The target is a HutD/Ves family protein from Kallipyga: MRIIPPDAFRRSTWSGGETTELTIFPEGENFKDRTFLFRISSASFTGTESVFSDFTGYQRYILPLAGSLWLAHADPQGQPLYRRDLVPYEVDYFSGAWTTQSGNSLDCRDFNLIVREDLPTQLAVLRPGEAYVPKRRGLLFAYSPADARIRLGSGDPQDLPAGHLALVEEEDALFLLEVVSAESPLVVGEVGVGEKAQKILLVEK

The starting binder is a 115-residue nanobody: QVQLQESGGGLVQPGGSLRLSCAASGSISDFYAVGWYRQPPGKQREWVATITPGGTKNYADSVKGRFAISRDNAKNTVYLQMNDLKPEDTAVYYCNAVSYRGASWGQGTQVTVSS

Backbone model:
């Protein structure tokens, strides 16, 4: 298990706020190239409304960690789909090909997972005493804006300090992840990068 | 593709109530969102309410406290209970069911609130 501190995250500023890239896979991929398998990010805002960029070919998960966030989804032709009004730790799952408008409180901080639509993906919000059972080999991650302790399988509890990202790869990503203690809910998810990532690596070799 | 059919619209006096139903031809348990929109006379279609598979509900400000969305997955049906109806609630009401691949829409049911 690798624990990534906040000072290792890449930050970027845009007209509506700041985005912190917690990770991108494969490592070193450029977000704008649309060649990554998945990306995890968190944003803060200086404005209250935005329109999401086109991510055709990707699926998306979003949740506020603080404040409020609403999403109004439309298809590519502008026909309405649905609207959500999210409070912290409520997740919305949607297509990156949709035309999405959003609004937020100024204190909103969100969590975003953008992942290739052909990859098996699951995301959950866990509280103390809850556990995540991975369904497949790949990559498992855990994040909290506040201090937590987590356990992989039957191992000893480990610290996950505020704002750190835990990454678990390969055989260890099949271990059950338990939240031993947490000052706020944990965002936990898995991305089934196994066969596709393995095929990519084999072609390079 | 799921087929949706609304029913329960009609003429009602201000302060009255109606219950709209939206029957689906197949399972609605797998949809990301099921909801109601309305189109007032001469206006664009506007959002009314959303319900998720987990039972989380969201409402437009204009209907909060008066309208209640619910679902019955065993019957593949979504409901909109409309209470304390006002003339500005007059519209064609449409249900939809949204999956990753897009939305299915009903044909609409007319609600008229008139004194």
């Amino acid at each position: 298990m690798r624990i990534i501190p906040p000072d290792a995250f890449r930050r970027s500023t845009w007209s509506g706020g700041e985005t912190t890239e917690l990770t991108i896979f494969p490592e070193g991929e450029n977000f704008k190239d649309r060649t990554f398998l998945f990306r995890i990010s968190s944003a803060s805002f200086t404005g209250t409304e935005s329109v999401f960029s086109d991510f055709t070919g990707y699926q998306r998960y979003i949740l506020p960690l603080a404040g409020s966030l609403w999403l109004a989804h439309a298809d590519p032709q502008g026909q309405p789909l649905y609207r959500r009004d999210l409070v912290p730790y409520e997740v919305d799952y949607f297509s990156g090909a949709w035309t999405t408008q959003s609004g937020n409180s100024l204190d909103c901080r969100d969590f975003n997972l953008i992942v290739r639509e052909d990859l098996p993906t699951q995301l959950a919000v866990l509280r103390p005493g809850e556990a995540y059972v991975p369904k497949r080999r790949g990559l498992l991650f855990a994040y909290s804006p506040a201090d937590a302790r987590i356990r992989l399988g039957s191992g000893d509890p480990q610290d996950l300090p505020a704002g750190h990202l835990a990454l678990v790869e390969e055989e260890d990503a099949l271990f059950l992840l338990e939240v031993v203690s947490a000052e706020s809910p944990l965002v936990v998810g898995e991305v089934g990068v196994g066969e596709k990532a393995q095929k990519i690596l084999l072609v390079e070799k | 593709q799921v087929q949706l059919q609304e029913s329960g619209g009609g003429l009602v006096q201000p302060g009255g109530s109606l219950r709209l139903s939206c029957a689906a031809s197949g399972s609605i348990s797998d949809f990301y969102a099921v909801g109601w929109y309305r189109q007032p006379p001469g206006k664009q279609r506007e959002w009314v309410a959303t319900i998720t598979p987990g039972g989380t509900k969201n409402y437009a400000d204009s209907v909060k406290g008066r309208f209640a969305i619910s679902r019955d997955n065993a019957k593949n049906t979504v409901y909109l209970q409309m209470n304390d109806l006002k003339p500005e609630d007059t519209a064609v009401y449409y249900c939809n069911a949204v999956s990753y691949r897009g939305a299915s829409w009903g044909q609409g049911t007319q609600v008229t609130v008139s004194s």

Residues are numbered sequentially along each chain, not by an antibody scheme. Every structure and every judgment about binding here is computed rather than measured.

The site lies mostly on the target's strands. Along its stretch from Pro80 to Asp85, the nanobody's framework residues Tyr37, Trp47 and Trp105 make contact, as do Thr50, Thr52 and Asn58 from its second binding loop, CDR2. In CDR1, Tyr32 rests on target Tyr93, and Ala33 on target Tyr82. In CDR3, Asn96 hydrogen-bonds to the backbone of target Leu81, Val98 sits against target Leu81, Tyr82 and Trp98, and Tyr100 reaches target Tyr58, Gln59, Ser95 and Glu117.

Each mutant carries one substitution in the binder and is compared with the reference, the best design so far.

## Mutant 1: position 58

Changing asparagine 58 to aspartate puts the mutant far behind in the prediction. The asparagine hydrogen-bonds to target Arg84 and to the backbone of target Asp85. Aspartate forms a salt bridge with Arg84 but gives up the backbone bond, and binder Tyr37 loses contact with target Leu81. Its side chain cannot donate a hydrogen bond and brings negative charge next to Asp85, which may outweigh the salt bridge.

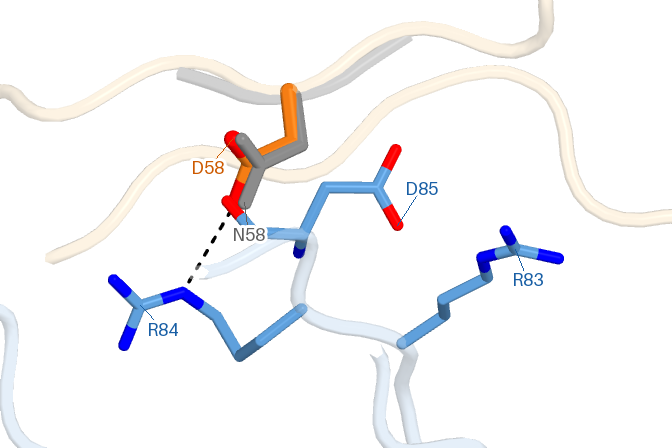
Asparagine 58 to aspartate, with the old side chain gray, the new one orange, and target Arg83, Arg84 and Asp85 blue. Throughout, dashed lines are the polar contacts of just the one model drawn; the text goes by what most predictions agree on, which may be fewer bonds.

## Mutant 2: position 58

Asparagine 58 to glutamine comes out far behind the starting design. Glutamine keeps the amide but extends it by one carbon, possibly too far to meet target Arg84 and Asp85 in the same way. The mutant has no reliable predicted placement, so its contacts cannot be checked.

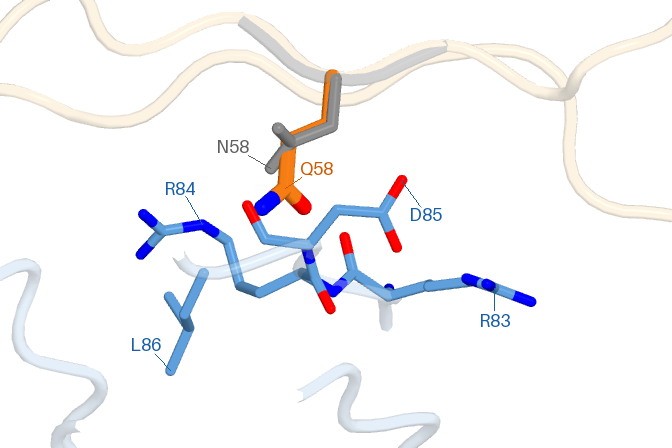
Asparagine 58 to glutamine, overlaid on the reference pose beside target Arg83, Arg84, Asp85 and Leu86.

## Mutant 3: position 56

With threonine 56 to glycine, the mutant comes out ahead in the prediction and becomes the reference. This CDR2 threonine only grazes target Arg84 and Glu90, and glycine keeps just a faint contact with Arg84. Elsewhere, binder Tyr32 gains contact with target Tyr82, while binder Tyr37 loses target Leu81. Glycine may let the loop settle differently, but the local contacts do not explain the gain.

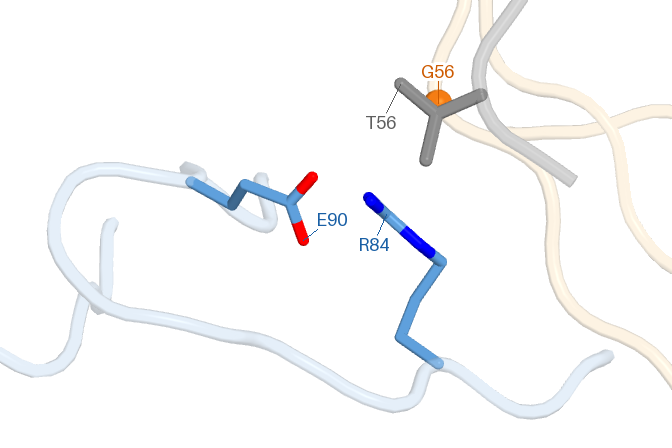
Threonine 56 to glycine, near target Arg84 and Glu90.

## Mutant 4: position 98

Valine 98 to leucine falls far behind the reference. The valine, in CDR3, fits against a hydrophobic cluster of target Leu81, Tyr82 and Trp98. With leucine, the modelled complex is uncertain. Both residues are hydrophobic, so the likely difficulty is shape: leucine is longer and branches farther from the backbone.

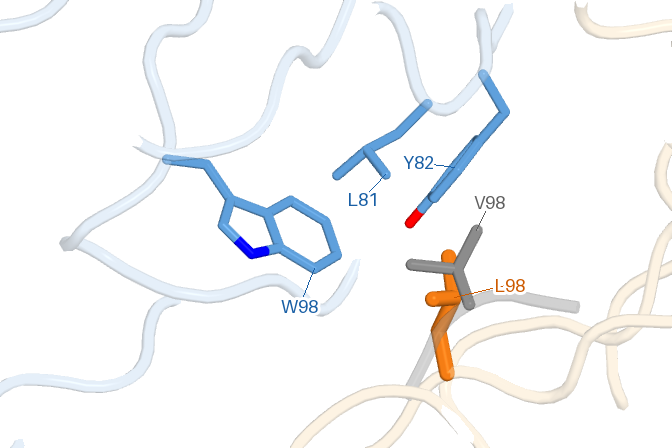
Valine 98 to leucine, with target Leu81, Tyr82 and Trp98.

## Mutant 5: position 100

The prediction puts tyrosine 100 to arginine ahead, and the substitution is carried forward with Gly56. Despite its contacts in the starting model, this CDR3 tyrosine has no consistent partner in the Gly56 reference. Arginine lies against target Glu117 and forms a salt bridge with it, while its backbone hydrogen-bonds to target Trp98. A long, positive side chain appears well suited to reaching this acidic loop residue.

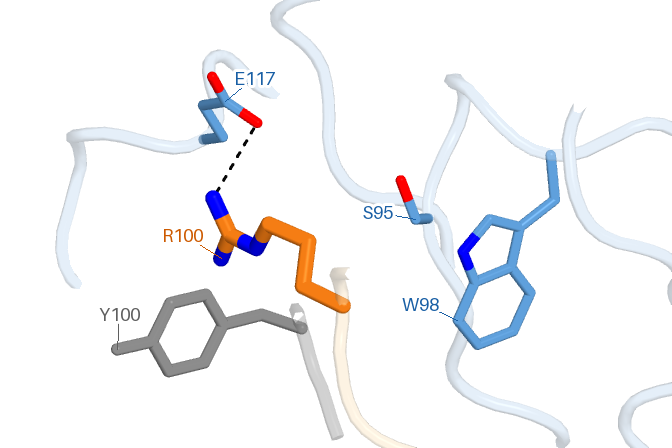
Tyrosine 100 to arginine, with target Ser95, Trp98 and Glu117.

## Mutant 6: position 50

Threonine 50 to isoleucine comes out far behind. Either side chain lies against target Tyr82, but isoleucine lacks a hydroxyl, and the hydrogen bond to the backbone of target Arg83 disappears. Binder Tyr37 also loses target Pro80, binder Asn96 loses its bond to target Leu81, and binder Tyr32 trades target Tyr82 for Ser95. The small polar threonine probably helps seat the wider interface.

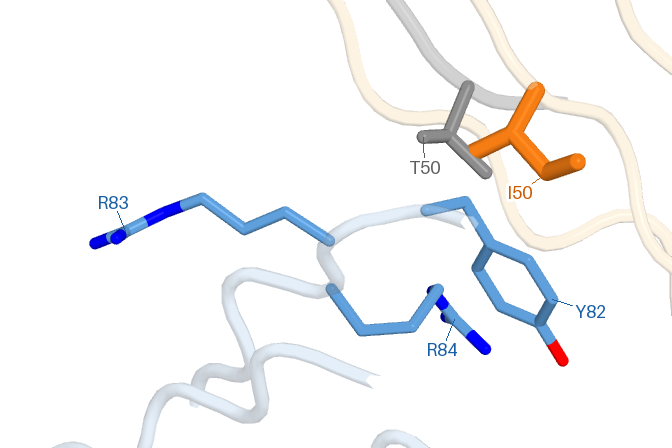
Threonine 50 to isoleucine, beside target Tyr82, Arg83 and Arg84.

## Mutant 7: position 32

Tyrosine 32 to lysine finishes about level in the prediction, so tyrosine stays. Its ring contacts target Tyr82, Tyr93, Phe94 and Trp98. Lysine keeps all but Phe94, presumably using its hydrocarbon stem, and adds a hydrogen bond to the Tyr93 backbone. Binder Arg100, however, loses its salt bridge and backbone bond, so gains and losses may cancel.

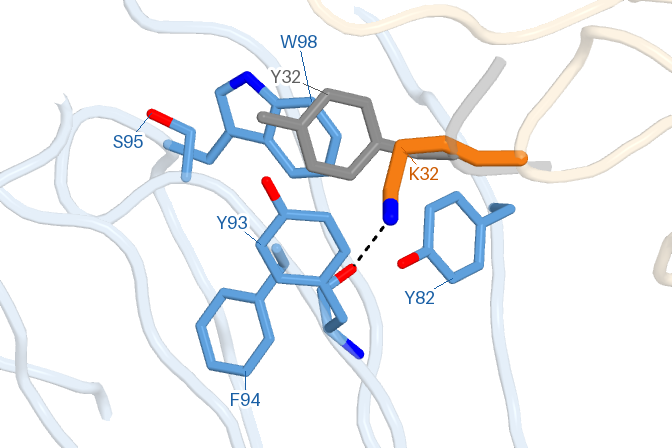
Tyrosine 32 to lysine, among target Tyr82, Tyr93, Phe94, Ser95 and Trp98.

## Mutant 8: position 58

Changing asparagine 58 to serine moves the design ahead in the prediction, and Ser58 joins Gly56 and Arg100 in the reference. Serine preserves the hydrogen bonds to target Arg84 and the Asp85 backbone, and still rests against Arg84. Packing against Asp85 is lost, as is the contact of binder Tyr32 with target Tyr82. A compact hydroxyl may supply the same polar interactions with less crowding.

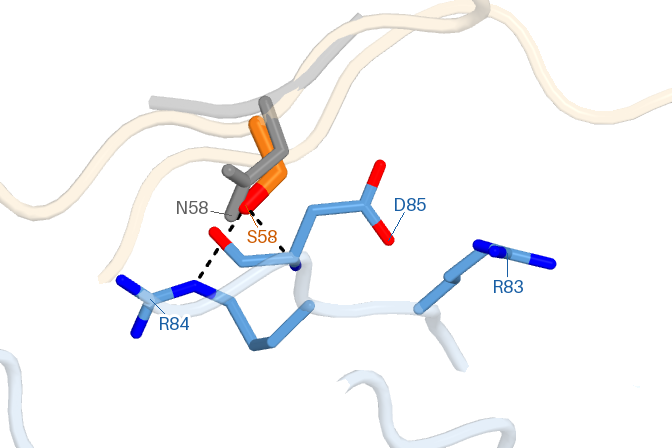
Asparagine 58 to serine, beside target Arg83, Arg84 and Asp85.

## Mutant 9: position 102

Glycine 102 to phenylalanine comes out behind the reference. This CDR3 position only brushes target Leu81, with or without the ring, and binder Arg100 stops packing against target Glu117. The added bulk seems to disturb the loop without finding a hydrophobic partner in return.

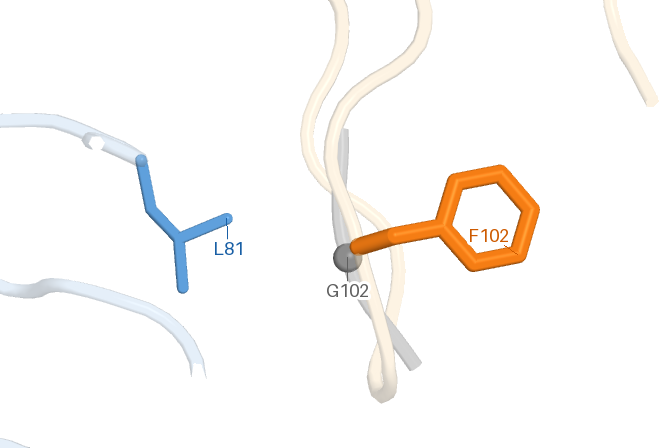
Glycine 102 to phenylalanine, near target Leu81.

## Mutant 10: position 99

Serine 99 to histidine lands neither ahead nor behind, and serine is retained. Both residues make only glancing contact with target Trp98. Although it lies between binder Val98 and Arg100 in CDR3, this side chain appears to contribute little to the interface.

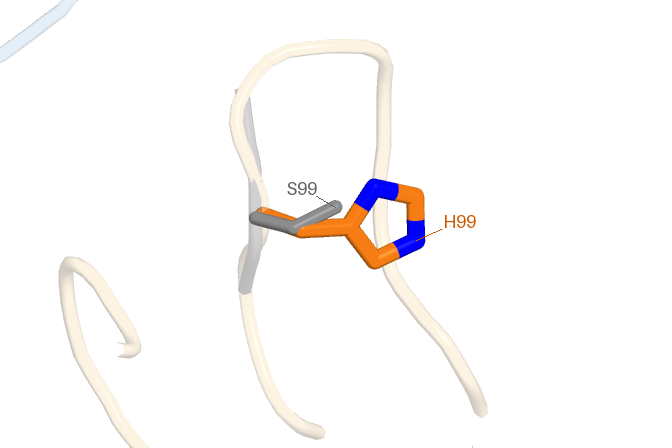
Serine 99 to histidine, with no target residue near enough to be drawn.

## Mutant 11: position 33

With alanine 33 to lysine, the mutant drops far behind in the prediction. Alanine sits directly against target Tyr82, whereas the lysine mutant cannot be placed on the target with confidence. A space that suits a methyl group probably cannot accommodate a long, charged side chain.

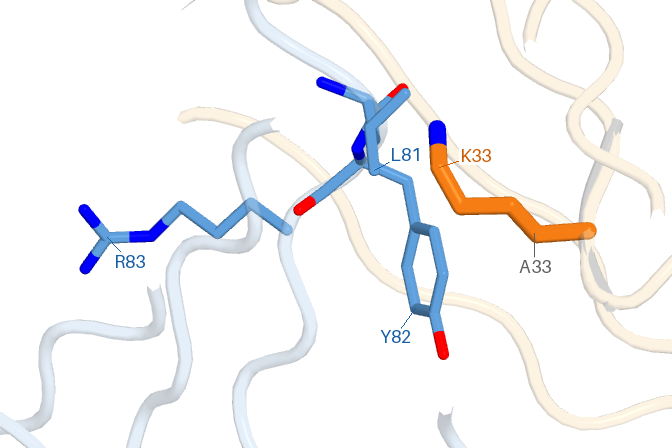
Alanine 33 to lysine, overlaid on the reference pose beside target Leu81, Tyr82 and Arg83.

## Mutant 12: position 103

Alanine 103 to tyrosine comes out far behind. The CDR3 alanine scarcely reaches target Pro80 and Leu81. Tyrosine lies against target Asp75, Gln79 and Leu81 and hydrogen-bonds to Asp75, and binder Tyr32 regains target Tyr82. Yet binder Arg100 loses its hold on target Glu117 and Trp98, bonding to target Tyr93 instead. The new contacts seem to be worth less than those they displace.

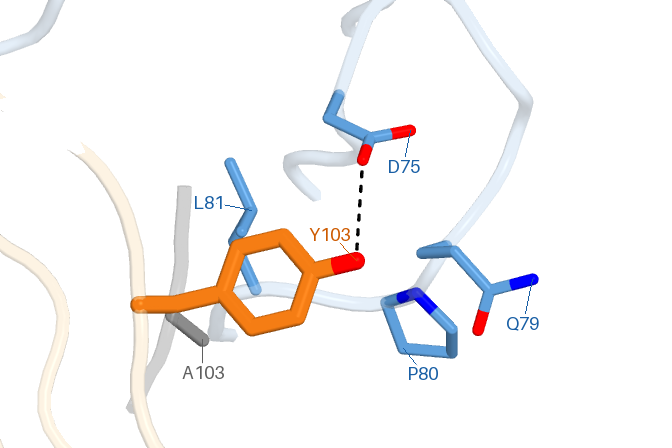
Alanine 103 to tyrosine, with target Asp75, Gln79, Pro80 and Leu81.

## Mutant 13: position 50

The prediction places threonine 50 to glycine far behind. In the reference, threonine touches target Tyr82 and Arg84 and bonds to the Arg83 backbone. Glycine has no side chain for either job, and no dependable complex emerges. Taken with the isoleucine result, this suggests that both threonine's size and its hydroxyl matter.

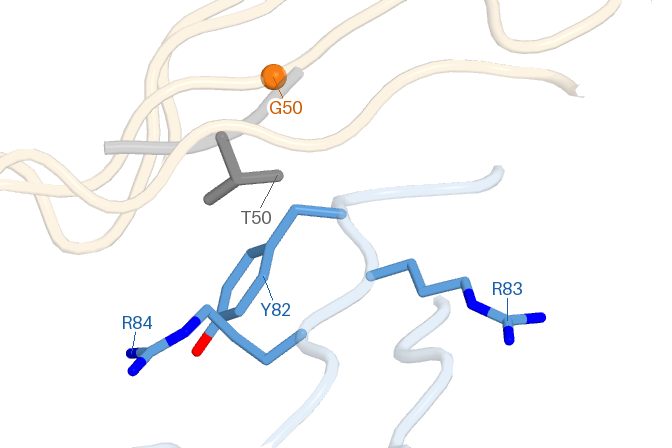
Threonine 50 to glycine, beside target Tyr82, Arg83 and Arg84.

## Mutant 14: position 58

Serine 58 to tyrosine leaves the mutant far behind the reference, with its position on the target unresolved. Serine holds its hydroxyl close to the main chain, within reach of target Arg84 and the Asp85 backbone. Tyrosine carries its hydroxyl beyond a bulky ring, probably too far out to do the same work.

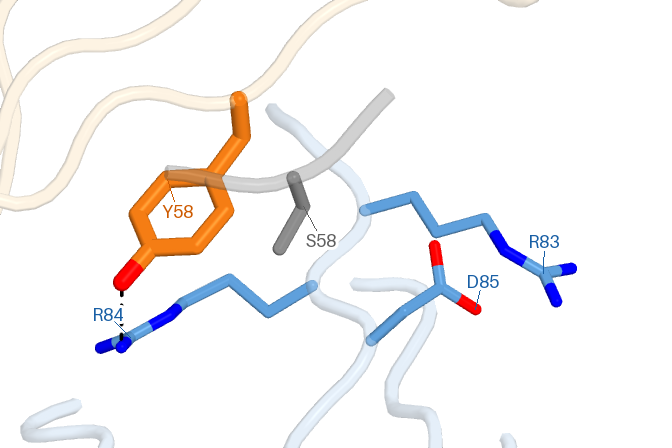
Serine 58 to tyrosine, with target Arg83, Arg84 and Asp85.

## Mutant 15: position 32

Changing tyrosine 32 to tryptophan puts the design behind in the prediction. The larger ring keeps the contacts with target Tyr93, Phe94 and Trp98 and adds Ser95, but binder Arg100 no longer packs against target Glu117. As with lysine here, a local gain may come at the arginine's expense.

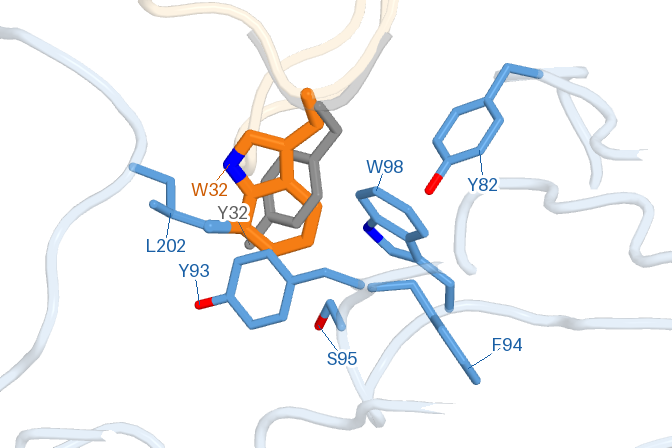
Tyrosine 32 to tryptophan, among target Tyr82, Tyr93, Phe94, Ser95, Trp98 and Leu202.

## Mutant 16: position 58

Serine 58 to phenylalanine comes out far behind, and the modelled arrangement is too uncertain to read. Phenylalanine's side chain cannot replace serine's hydrogen bonds to target Arg84 and Asp85. Since glutamine and tyrosine can form such bonds and also fall far behind, excess size is a likely common cause.

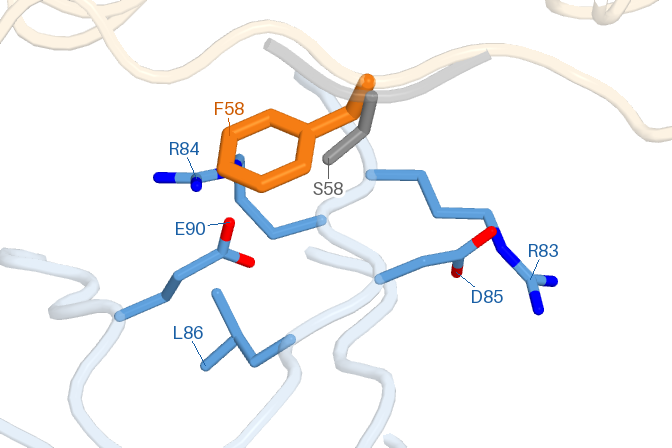
Serine 58 to phenylalanine, overlaid on the reference pose beside target Arg83, Arg84, Asp85, Leu86 and Glu90.

## The final design and what the predictions favor

The best design is mutant 8, which combines threonine 56 to glycine, tyrosine 100 to arginine and asparagine 58 to serine. It comes out far ahead of the start, and its interface is predicted with confidence.

Its sequence is: QVQLQESGGGLVQPGGSLRLSCAASGSISDFYAVGWYRQPPGKQREWVATITPGGGKSYADSVKGRFAISRDNAKNTVYLQMNDLKPEDTAVYYCNAVSRRGASWGQGTQVTVSS

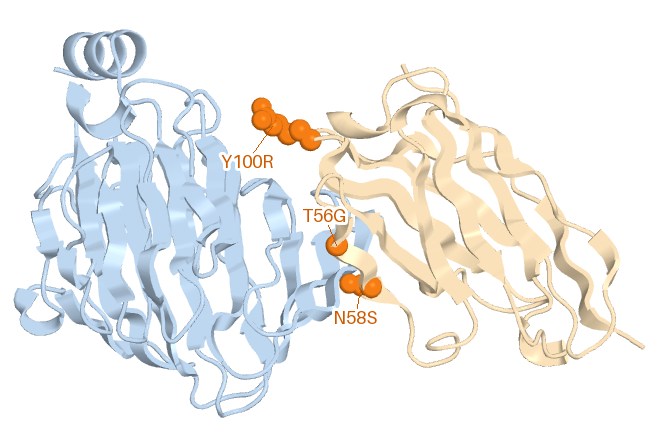
The final complex, with the target pale blue, the binder pale orange, and side chains that differ from the start as orange spheres.

Along the target's strand from Leu81 to Asp85, the predictions favor compact, uncharged polar residues that hydrogen-bond to its backbone: binder Thr50, Ser58 and Asn96. Against target Tyr82 and its hydrophobic neighbors, they favor the small nonpolar Ala33 and Val98. Binder Tyr37, Trp47 and Thr52 add packing, though, like Asn96, they are never varied here.

Toward target Glu117, the predictions favor a positive arginine at binder position 100. Binder Tyr32 suits the aromatic patch of target Tyr93, Phe94 and Trp98, with lysine doing about as well. At the interface's edge, glycine is preferred to threonine at binder position 56, and position 99 tolerates histidine.

The predictions disfavor extra bulk at binder positions 32, 33, 98, 102 and 103, acidic or larger residues at 58, and loss of the threonine at 50. Against this target, a new contact has to be weighed against what it disturbs, especially the bonds to the strand's backbone and the pairing of binder Arg100 with target Glu117.